# A nanobody against ribonuclease VapC, swap by swap

The nanobody covers a mostly helical patch of ribonuclease VapC, where nonpolar side chains lie among charged ones and a helix runs out into a short loop. Every structure and effect described here comes from a computer model's assessment of the interface, not from measurement.

Target sequence: MASPRRQSSHRPPGKDGHVVLVDTHIISELMRRNPDPKVMEWFGRTPSIAVSVVTVDEIVYELSRRAMQPLRQRFDEFLVNIQILDLDYRIARRAGELRGALAAHGIVRHPSDMHIAATAQVHALTLVTRNVREFENCGIPLLNPYGG

Starting nanobody: QVQLVESGGGLVQAGGSLRLSCAVSGRTFRAVAMGWFRQAPGKEREFVAGIDFFGLEIYVADSAKGRFTISRDNAKNSVYLQMDSLKPEDTALYYCAAGVRPLTKFRLRPESFDYWGQGTQVTVSS

The two are predicted to dock like this:
């Protein structure tokens, strides 16, 4: 009997001390016109979220490249109320270890994804992402808010 | 433990303006949708205006179009209703509402929202 590959957290969202890390793709979805309703409902039920500075870089790059100043202002307001996690030495070292170990097995991953994975691992956070397969071998809990 | 507190109501003459505010507190949810409803005596609660989290989708009832403007400030967890060119027909108890589900043009009814304030009275005299 094949085991399902659902990633579910036993931790209730919104309780004190339970923060989840949200990847760039999820933030991009939240900022679309008519975003996926399941993602938005998950977002509404999950008030304690964090983002990596890597995600901030990627979102601000896109908003600046596209000259979307009003949406950029909305993003800045959103950031006031969430945790922003820096890319420090400990996380950078772990990200290199993850990327290198995967590369030794022929699996090439983008440095940004490994920085995000390492951030989740170092802070013991669930990573919320659509691309669960990109992170399955990183030793972190995963949640796909698009449903499964 | 979610609390919505409205303010800014009062008595104003027809043609005047008021600005309603609603602050959301509580750690158990994020207000993906916010809106304003109103209820005049003897009538059902009716939708006035709604706004999504990033302000990209905004809905305003036909009776308020061109006169009322909804906005939100996510840093302060607050929503606002600027009411201009007020008419006696606008007299009602105005409620702030918040929900975890996204707004659509088909989900602007009271049951689409999860949390409600106590209301602030707006009275427009002739």
């Amino acid at each position: 009997m094949a085991s399902p590959r659902r990633q579910s957290s036993h931790r209730p969202p919104g309780k004190d001390g339970h923060v989840v890390l949200v990847d760039t793709h999820i933030i991009s979805e939240l900022m679309r016109r008519n975003p996926d309703p399941k993602v938005m409902e998950w977002f509404g039920r999950t008030p304690s979220i964090a983002v990596s500075v890597v995600t901030v870089d990627e979102i601000v790059y896109e908003l600046s490249r596209r000259a979307m100043q009003p949406l950029r202002q909305r993003f800045d307001e959103f950031l006031v109320n969430i945790q922003i996690l820096d890319l420090d030495y400990r996380i950078a070292r772990r990200a290199g270890e993850l990327r290198g170990a995967l590369a030794a097995h022929g699996i090439v991953r983008h440095p940004s994804d490994m920085h995000i994975a390492a951030t989740a691992q170092v802070h013991a956070l669930t990573l919320v992402t659509r691309n669960v397969r990109e992170f399955e071998n990183c030793g972190i809990p995963l949640l796909n808010p698009y449903g499964g | 433990q979610v609390q919505l507190v409205e303010s800014g109501g009062g008595l104003v003459q027809a043609g005047g303006s008021l600005r309603l505010s609603c602050a959301v507190s509580g750690r158990t949810f994020r207000a993906v949708a916010m809106g304003w409803f109103r209820q005049a005596p003897g009538k059902e609660r009716e939708f006035v205006a709604g706004i999504d989290f990033f302000g990209l989708e905004i809905y305003v009832a036909d009776s308020a179009k061109g006169r009322f403007t909804i906005s939100r400030d996510n840093a302060k967890n607050s929503v606002y209703l600027q009411m201009d060119s007020l008419k006696p027909e606008d007299t009602a108890l105005y409620y702030c509402a918040a929900g975890v589900r996204p707004l659509t043009k088909f989900r602007l009814r009271p049951e689409s929202f999860d949390y409600w304030g106590q209301g602030t009275q707006v009275t427009v005299s002739s």

Numbering is sequential along each chain and follows no antibody scheme. At the start, the binder's CDR1 loop meets the target's helix end and loop at M40 to P47. CDR2 covers target L30, M31, R33, F43, L71, R74 and F78, while CDR3 lies along target P37 to R45. Binder framework residues D73 to A75 face target E77, V80 and N81.

## L56→D

Swapping L56 in CDR2 for aspartate makes the modelled interaction much weaker. The leucine rests against target L71 while its backbone hydrogen-bonds to target R33; the mutant cannot be placed reliably. A short, charged side chain is probably a poor partner for L71. Leucine stays.

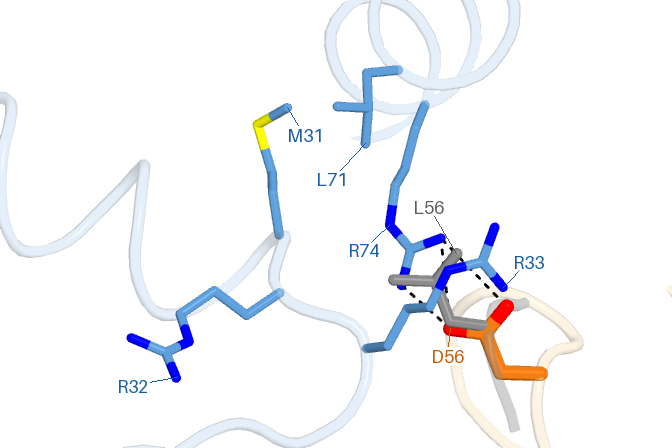
L56→D near target R33, L71 and R74, with the old side chain gray, the new one orange and target residues blue. Throughout, dashed lines are the polar contacts of just the one model drawn; some don't hold up in repeat predictions, and the text doesn't count them.

## A31→P

With proline replacing A31 in CDR1, predicted affinity rises sharply. Neither residue keeps a steady contact with the target, but binder N74 and A75 now lean on target E77. Proline restricts the backbone, so it may hold CDR1 in a shape that seats the nanobody better. This mutant becomes the best design so far.

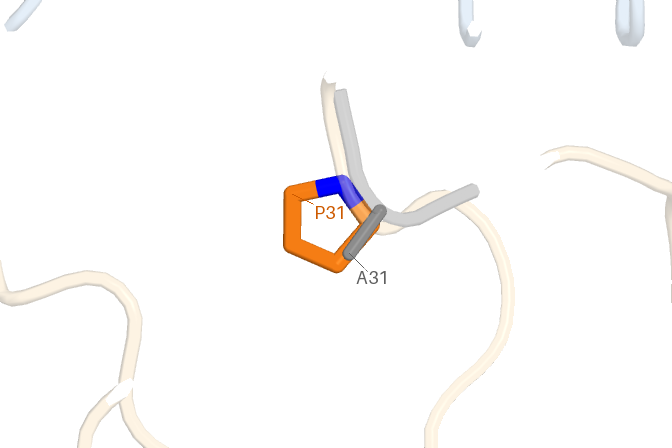
A31→P, with no target residue near enough to draw.

## R30→Q

Glutamine in place of CDR1's R30 is predicted to strengthen binding. Like arginine, it lies against target F43 and G44, pairs backbone to backbone with G44, and hydrogen-bonds to the main chain of T46 and P47. It gives up a hydrogen bond to the F43 backbone and the packing against P47, so the contacts alone don't explain the gain. Q30 is carried forward with P31.

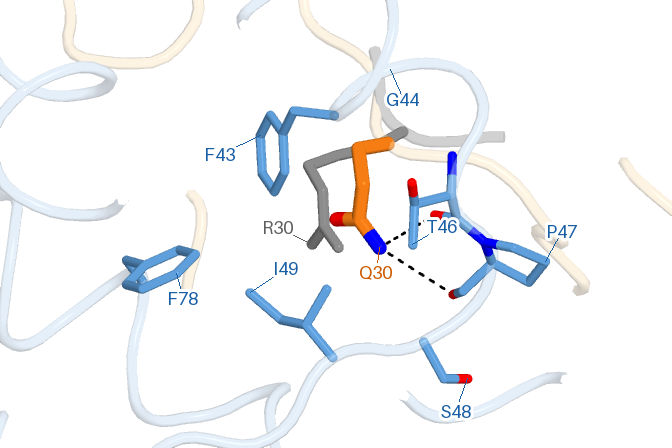
R30→Q beside target F43, G44, T46 and P47.

## R101→H

Changing R101 in CDR3 to histidine leaves the nanobody far less likely to bind, by the model. Arginine lies against target E41, and with histidine no dependable arrangement emerges. Being shorter and mostly uncharged, histidine may suit that acidic neighbour less well. The swap is dropped.

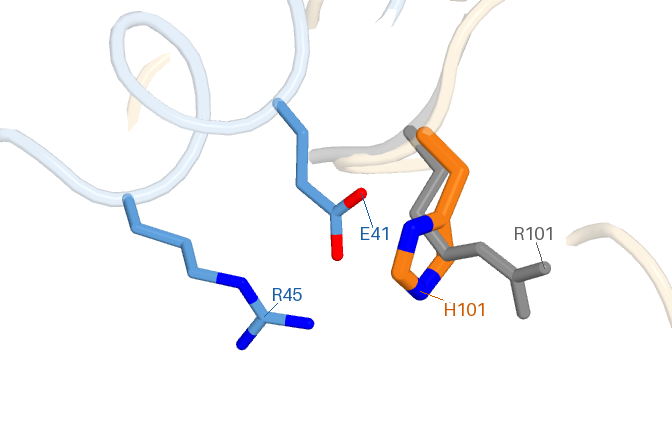
R101→H with target E41 and R45.

## P102→S

Serine at CDR3 position 102 leaves predicted affinity about where it was. Proline sits against target M40, whereas serine only grazes it, which suggests that close packing here contributes little. The best design so far keeps its proline.

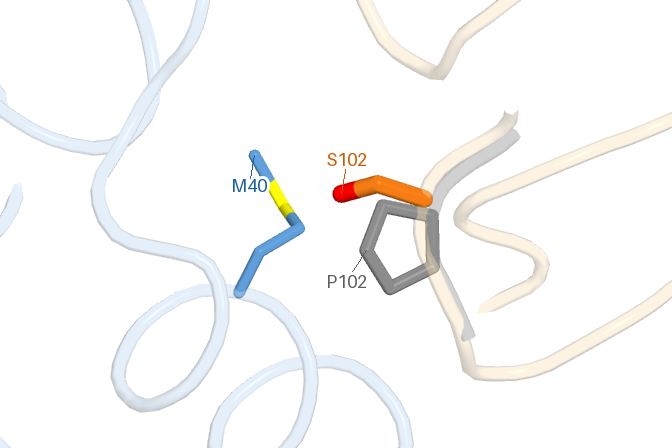
P102→S next to target M40.

## F29→L

Predicted affinity falls steeply when F29 in CDR1 becomes leucine. The phenylalanine only brushes target G44, T46 and P47, yet the mutant has no well-defined position on the target. Such light contacts hardly explain the loss; the ring may instead support the loop's shape. F29 is retained.

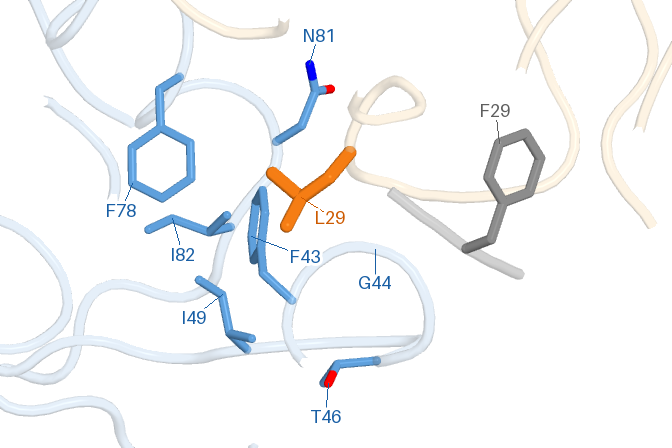
F29→L laid onto the earlier design's pose, with target F43, G44, T46 and F78.

## F53→V

The swap of CDR2's F53 for valine is predicted to weaken binding greatly. F53 forms an aromatic cluster with target F43 and F78, and the model cannot settle on a complex for the mutant. Valine is also nonpolar, but probably too short to fill the space against those rings. It is not kept.

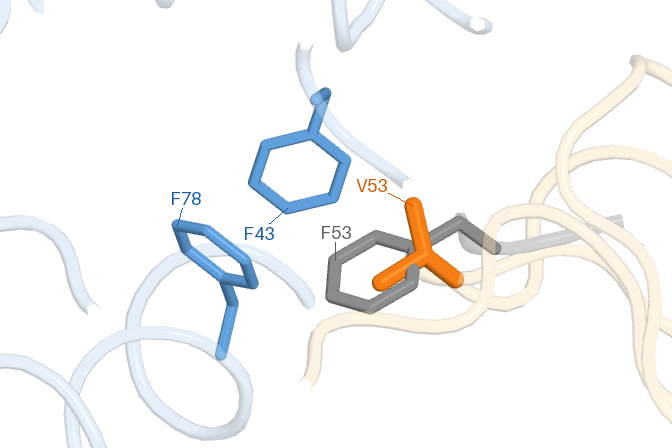
F53→V facing target F43 and F78.

## Q30→I

With isoleucine at binder position 30, the modelled interaction gets far weaker. Glutamine hydrogen-bonds to the target backbone at T46 and P47, while the mutant's placement is uncertain. Arginine and glutamine both offer hydrogen-bond donors on a flexible arm, which this helix end seems to need and isoleucine's side chain lacks. Q30 remains.

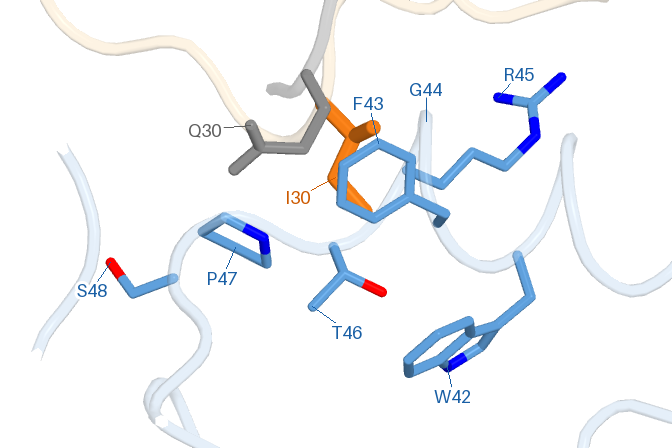
Q30→I laid onto the earlier design's pose, along target W42 to S48.

## T28→Y

A tyrosine for T28 in CDR1 makes binding much less likely in the model. Threonine makes only glancing contact with target P47, and the mutant yields no trustworthy pose. The large ring may be hard to accommodate at this edge, though the contacts don't establish that. Threonine stays.

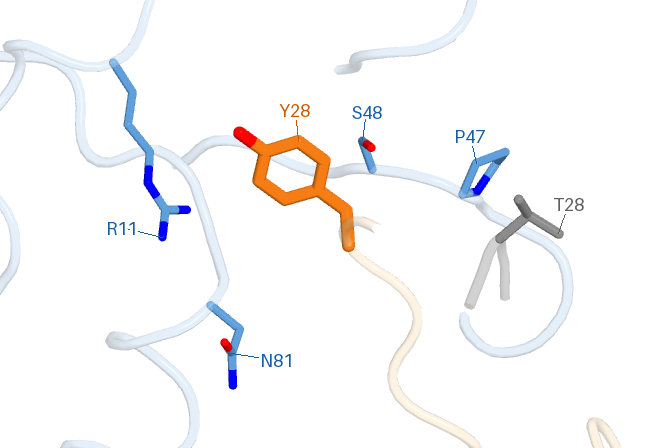
T28→Y laid onto the earlier design's pose, near target R11, P47, S48 and N81.

## F29→Y

Turning binder F29 into tyrosine sharply lowers predicted affinity. Phenylalanine skims target G44, T46 and P47; with tyrosine, the binding geometry is unresolved. Since only a hydroxyl is added, and leucine also fares badly, the site seems to need phenylalanine's particular shape and nonpolar character. The mutant is set aside.

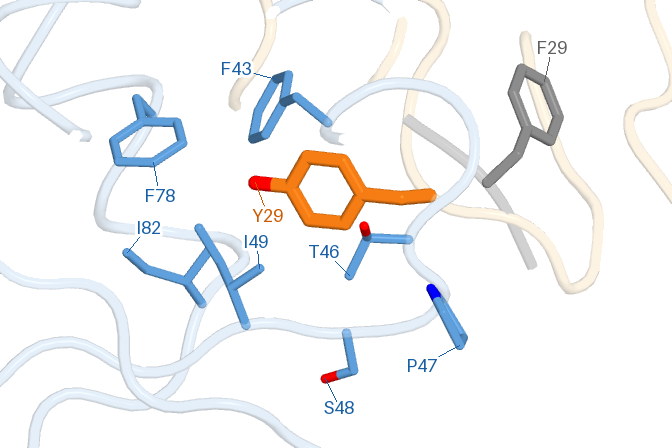
F29→Y with target F43, T46, P47 and I49.

## F106→G

When F106 in CDR3 becomes glycine, the modelled interaction gets stronger. Neither residue touches the target consistently, and elsewhere a hydrogen bond from the binder's A75 backbone to target N81 disappears. The contacts don't account for the improvement, though glycine might let CDR3 relax. G106 joins Q30 and P31 in the best design so far.

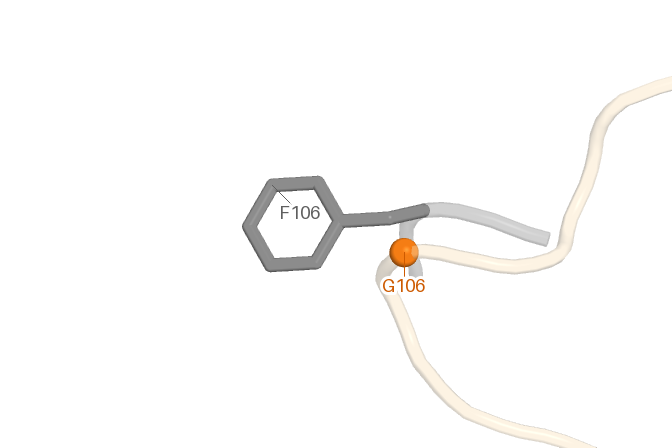
F106→G, with no target residue within drawing range.

## T28→R

Arginine at binder position 28 is predicted to weaken binding severely. Threonine lightly touches target R45, T46 and P47, while arginine just grazes P47. Nearby, binder Q30 loses its packing against target G44 and its hydrogen bonds to the T46 and P47 backbone. Taken with the tyrosine result, this suggests that bulk here unseats CDR1. T28 is kept.

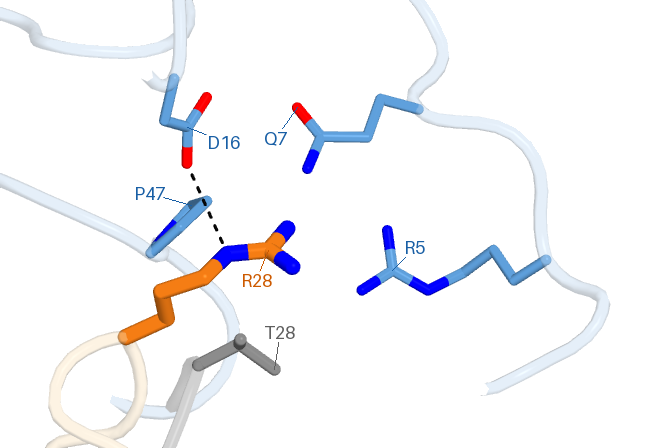
T28→R with the old binder laid onto the new pose, near target R5, Q7, D16 and P47.

## V100→R

Replacing V100 in CDR3 with arginine brings a large fall in predicted affinity. Valine fits against target G44 and R45; arginine keeps only G44, and binder Q30 stops packing there. New hydrogen bonds from the binder's A75 backbone to target E77 and N81 don't compensate. A long cation may crowd the helix end and repel target R45. Valine remains.

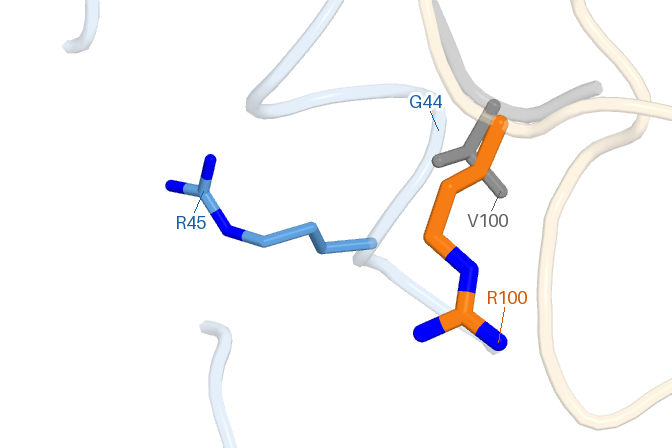
V100→R against target G44 and R45.

## V32→Q

The mutant with glutamine for CDR1's V32 is far less likely to bind, by the model. Valine nestles against target M40 and F43, whereas the mutant finds no convincing seat. A longer, polar side chain presumably fits this nonpolar spot poorly. The swap is discarded.

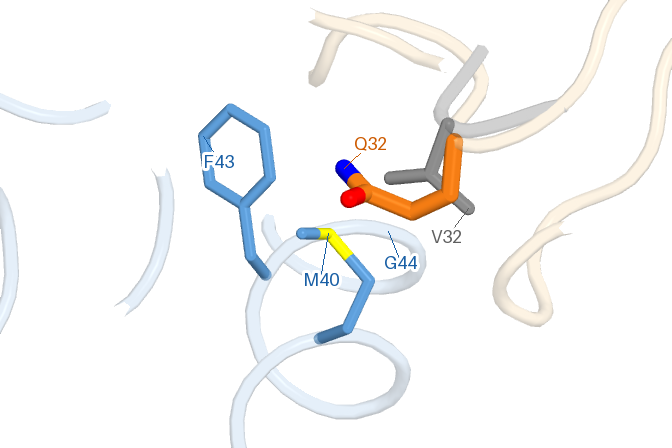
V32→Q laid onto the earlier design's pose, with target M40, F43 and G44.

## F29→L alongside G106

Leucine at binder position 29, now with G106 present, makes the modelled interaction much weaker again. Phenylalanine only brushes target G44 and T46, but leucine presses against P47, S48 and I49. Binder R27 and V32 gain contacts with target G44, while binder Q30 loses its backbone pairing with G44 and its packing against F43 and G44. CDR1 appears to rearrange at Q30's expense, so F29 stays.

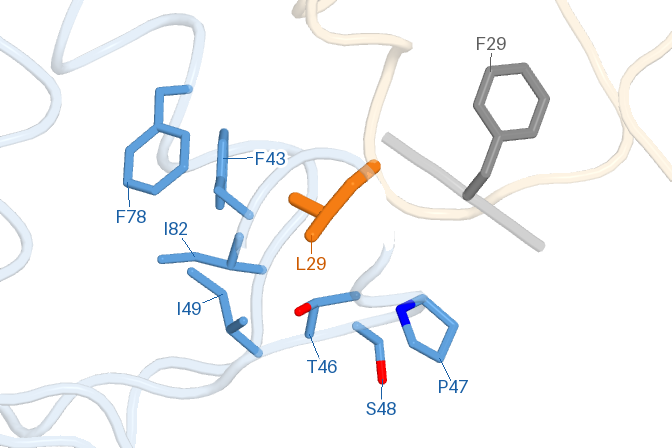
F29→L with the old binder laid onto the new pose, beside target P47, S48 and I49.

## V32→L

Predicted affinity drops heavily with leucine in place of binder V32. Valine's fit against target M40 and F43 gives way to an uncertain pose. Leucine is nonpolar but, like glutamine, longer than valine and unbranched at the β-carbon, so size and shape are the likely constraint. V32 is retained.

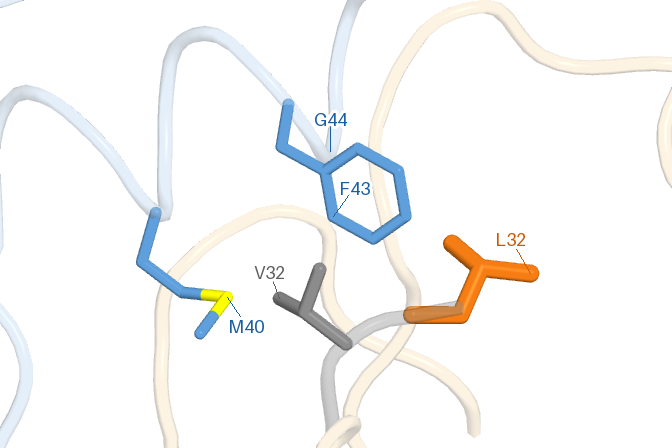
V32→L laid onto the earlier design's pose, with target M40, F43 and G44.

## F53→D

Aspartate at binder position 53 greatly weakens the modelled interaction. The ring that lay against target F43 and F78 is gone, and the mutant has no reliable placement. Like valine, aspartate probably leaves a gap, and it also brings charge to an oily surface. Phenylalanine stays.

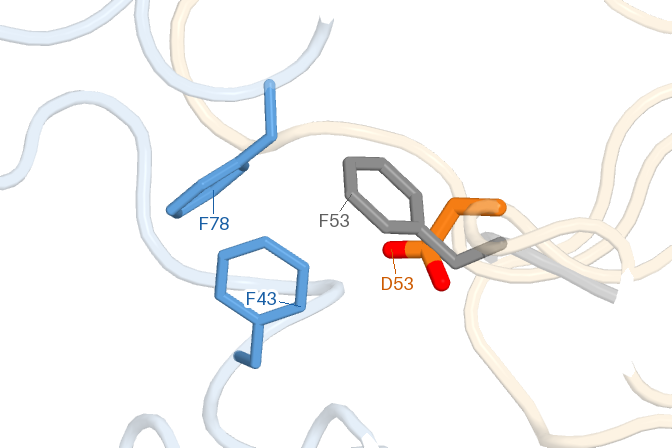
F53→D laid onto the earlier design's pose, facing target F43 and F78.

## L56→E

With glutamate for binder L56, predicted affinity falls a long way. Leucine lies against target R33 and L71, with a backbone hydrogen bond to R33; glutamate trades these for a salt bridge to target R74. Binder F54 also loses target L30, and binder D73 and N74 part from target E77. Both acids fare badly here, suggesting that nonpolar packing is worth more than an ion pair. The swap is not kept.

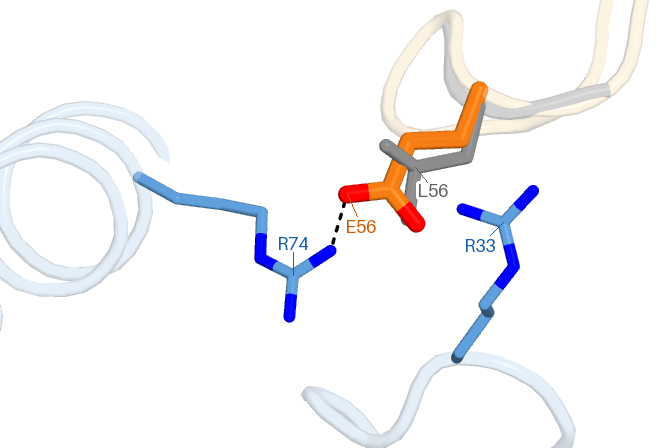
L56→E with the old binder laid onto the new pose, near target R33 and R74.

## R30→Q, A31→P and F106→G together

The best design overall carries these three swaps. It is predicted to bind much more strongly than the starting nanobody, and its interface is modelled with confidence.

Final nanobody: QVQLVESGGGLVQAGGSLRLSCAVSGRTFQPVAMGWFRQAPGKEREFVAGIDFFGLEIYVADSAKGRFTISRDNAKNSVYLQMDSLKPEDTALYYCAAGVRPLTKGRLRPESFDYWGQGTQVTVSS

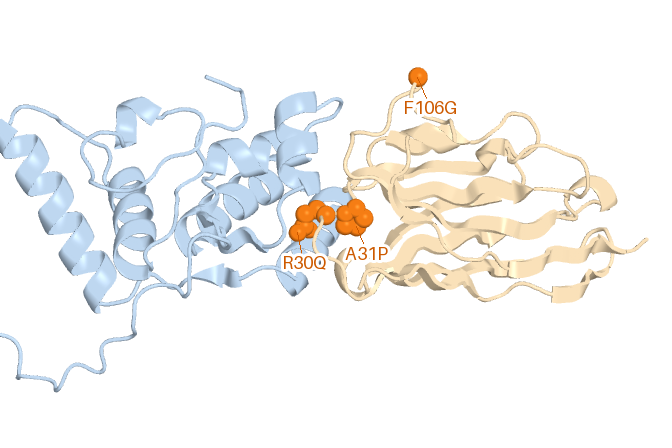
The final complex, with the target pale blue, the binder pale orange and the R30→Q, A31→P and F106→G positions as orange spheres.

The predictions favor a closely fitted nonpolar core: binder F53 against target F43 and F78, a compact V32 against target M40 and F43, L56 against target L71, and V100 over target G44 and R45. At the helix end they favor a hydrogen-bond donor at binder position 30, glutamine ahead of arginine, reaching the backbone of target T46 and P47. Beside target E41, binder R101 is preferred to histidine, while neighbouring P102 tolerates serine. Binder F54 extends the core and E57 forms a salt bridge with target R33, but neither is tested by a swap.

Binder residues with little or no target contact matter too, probably through loop shape: the model prefers T28, F29, P31 and G106. It disfavors bulk at binder position 28, leucine or tyrosine at 29, isoleucine at 30, longer side chains at 32, small ones at 53, acids at 56 and arginine at 100, even where a swap makes new contacts of its own.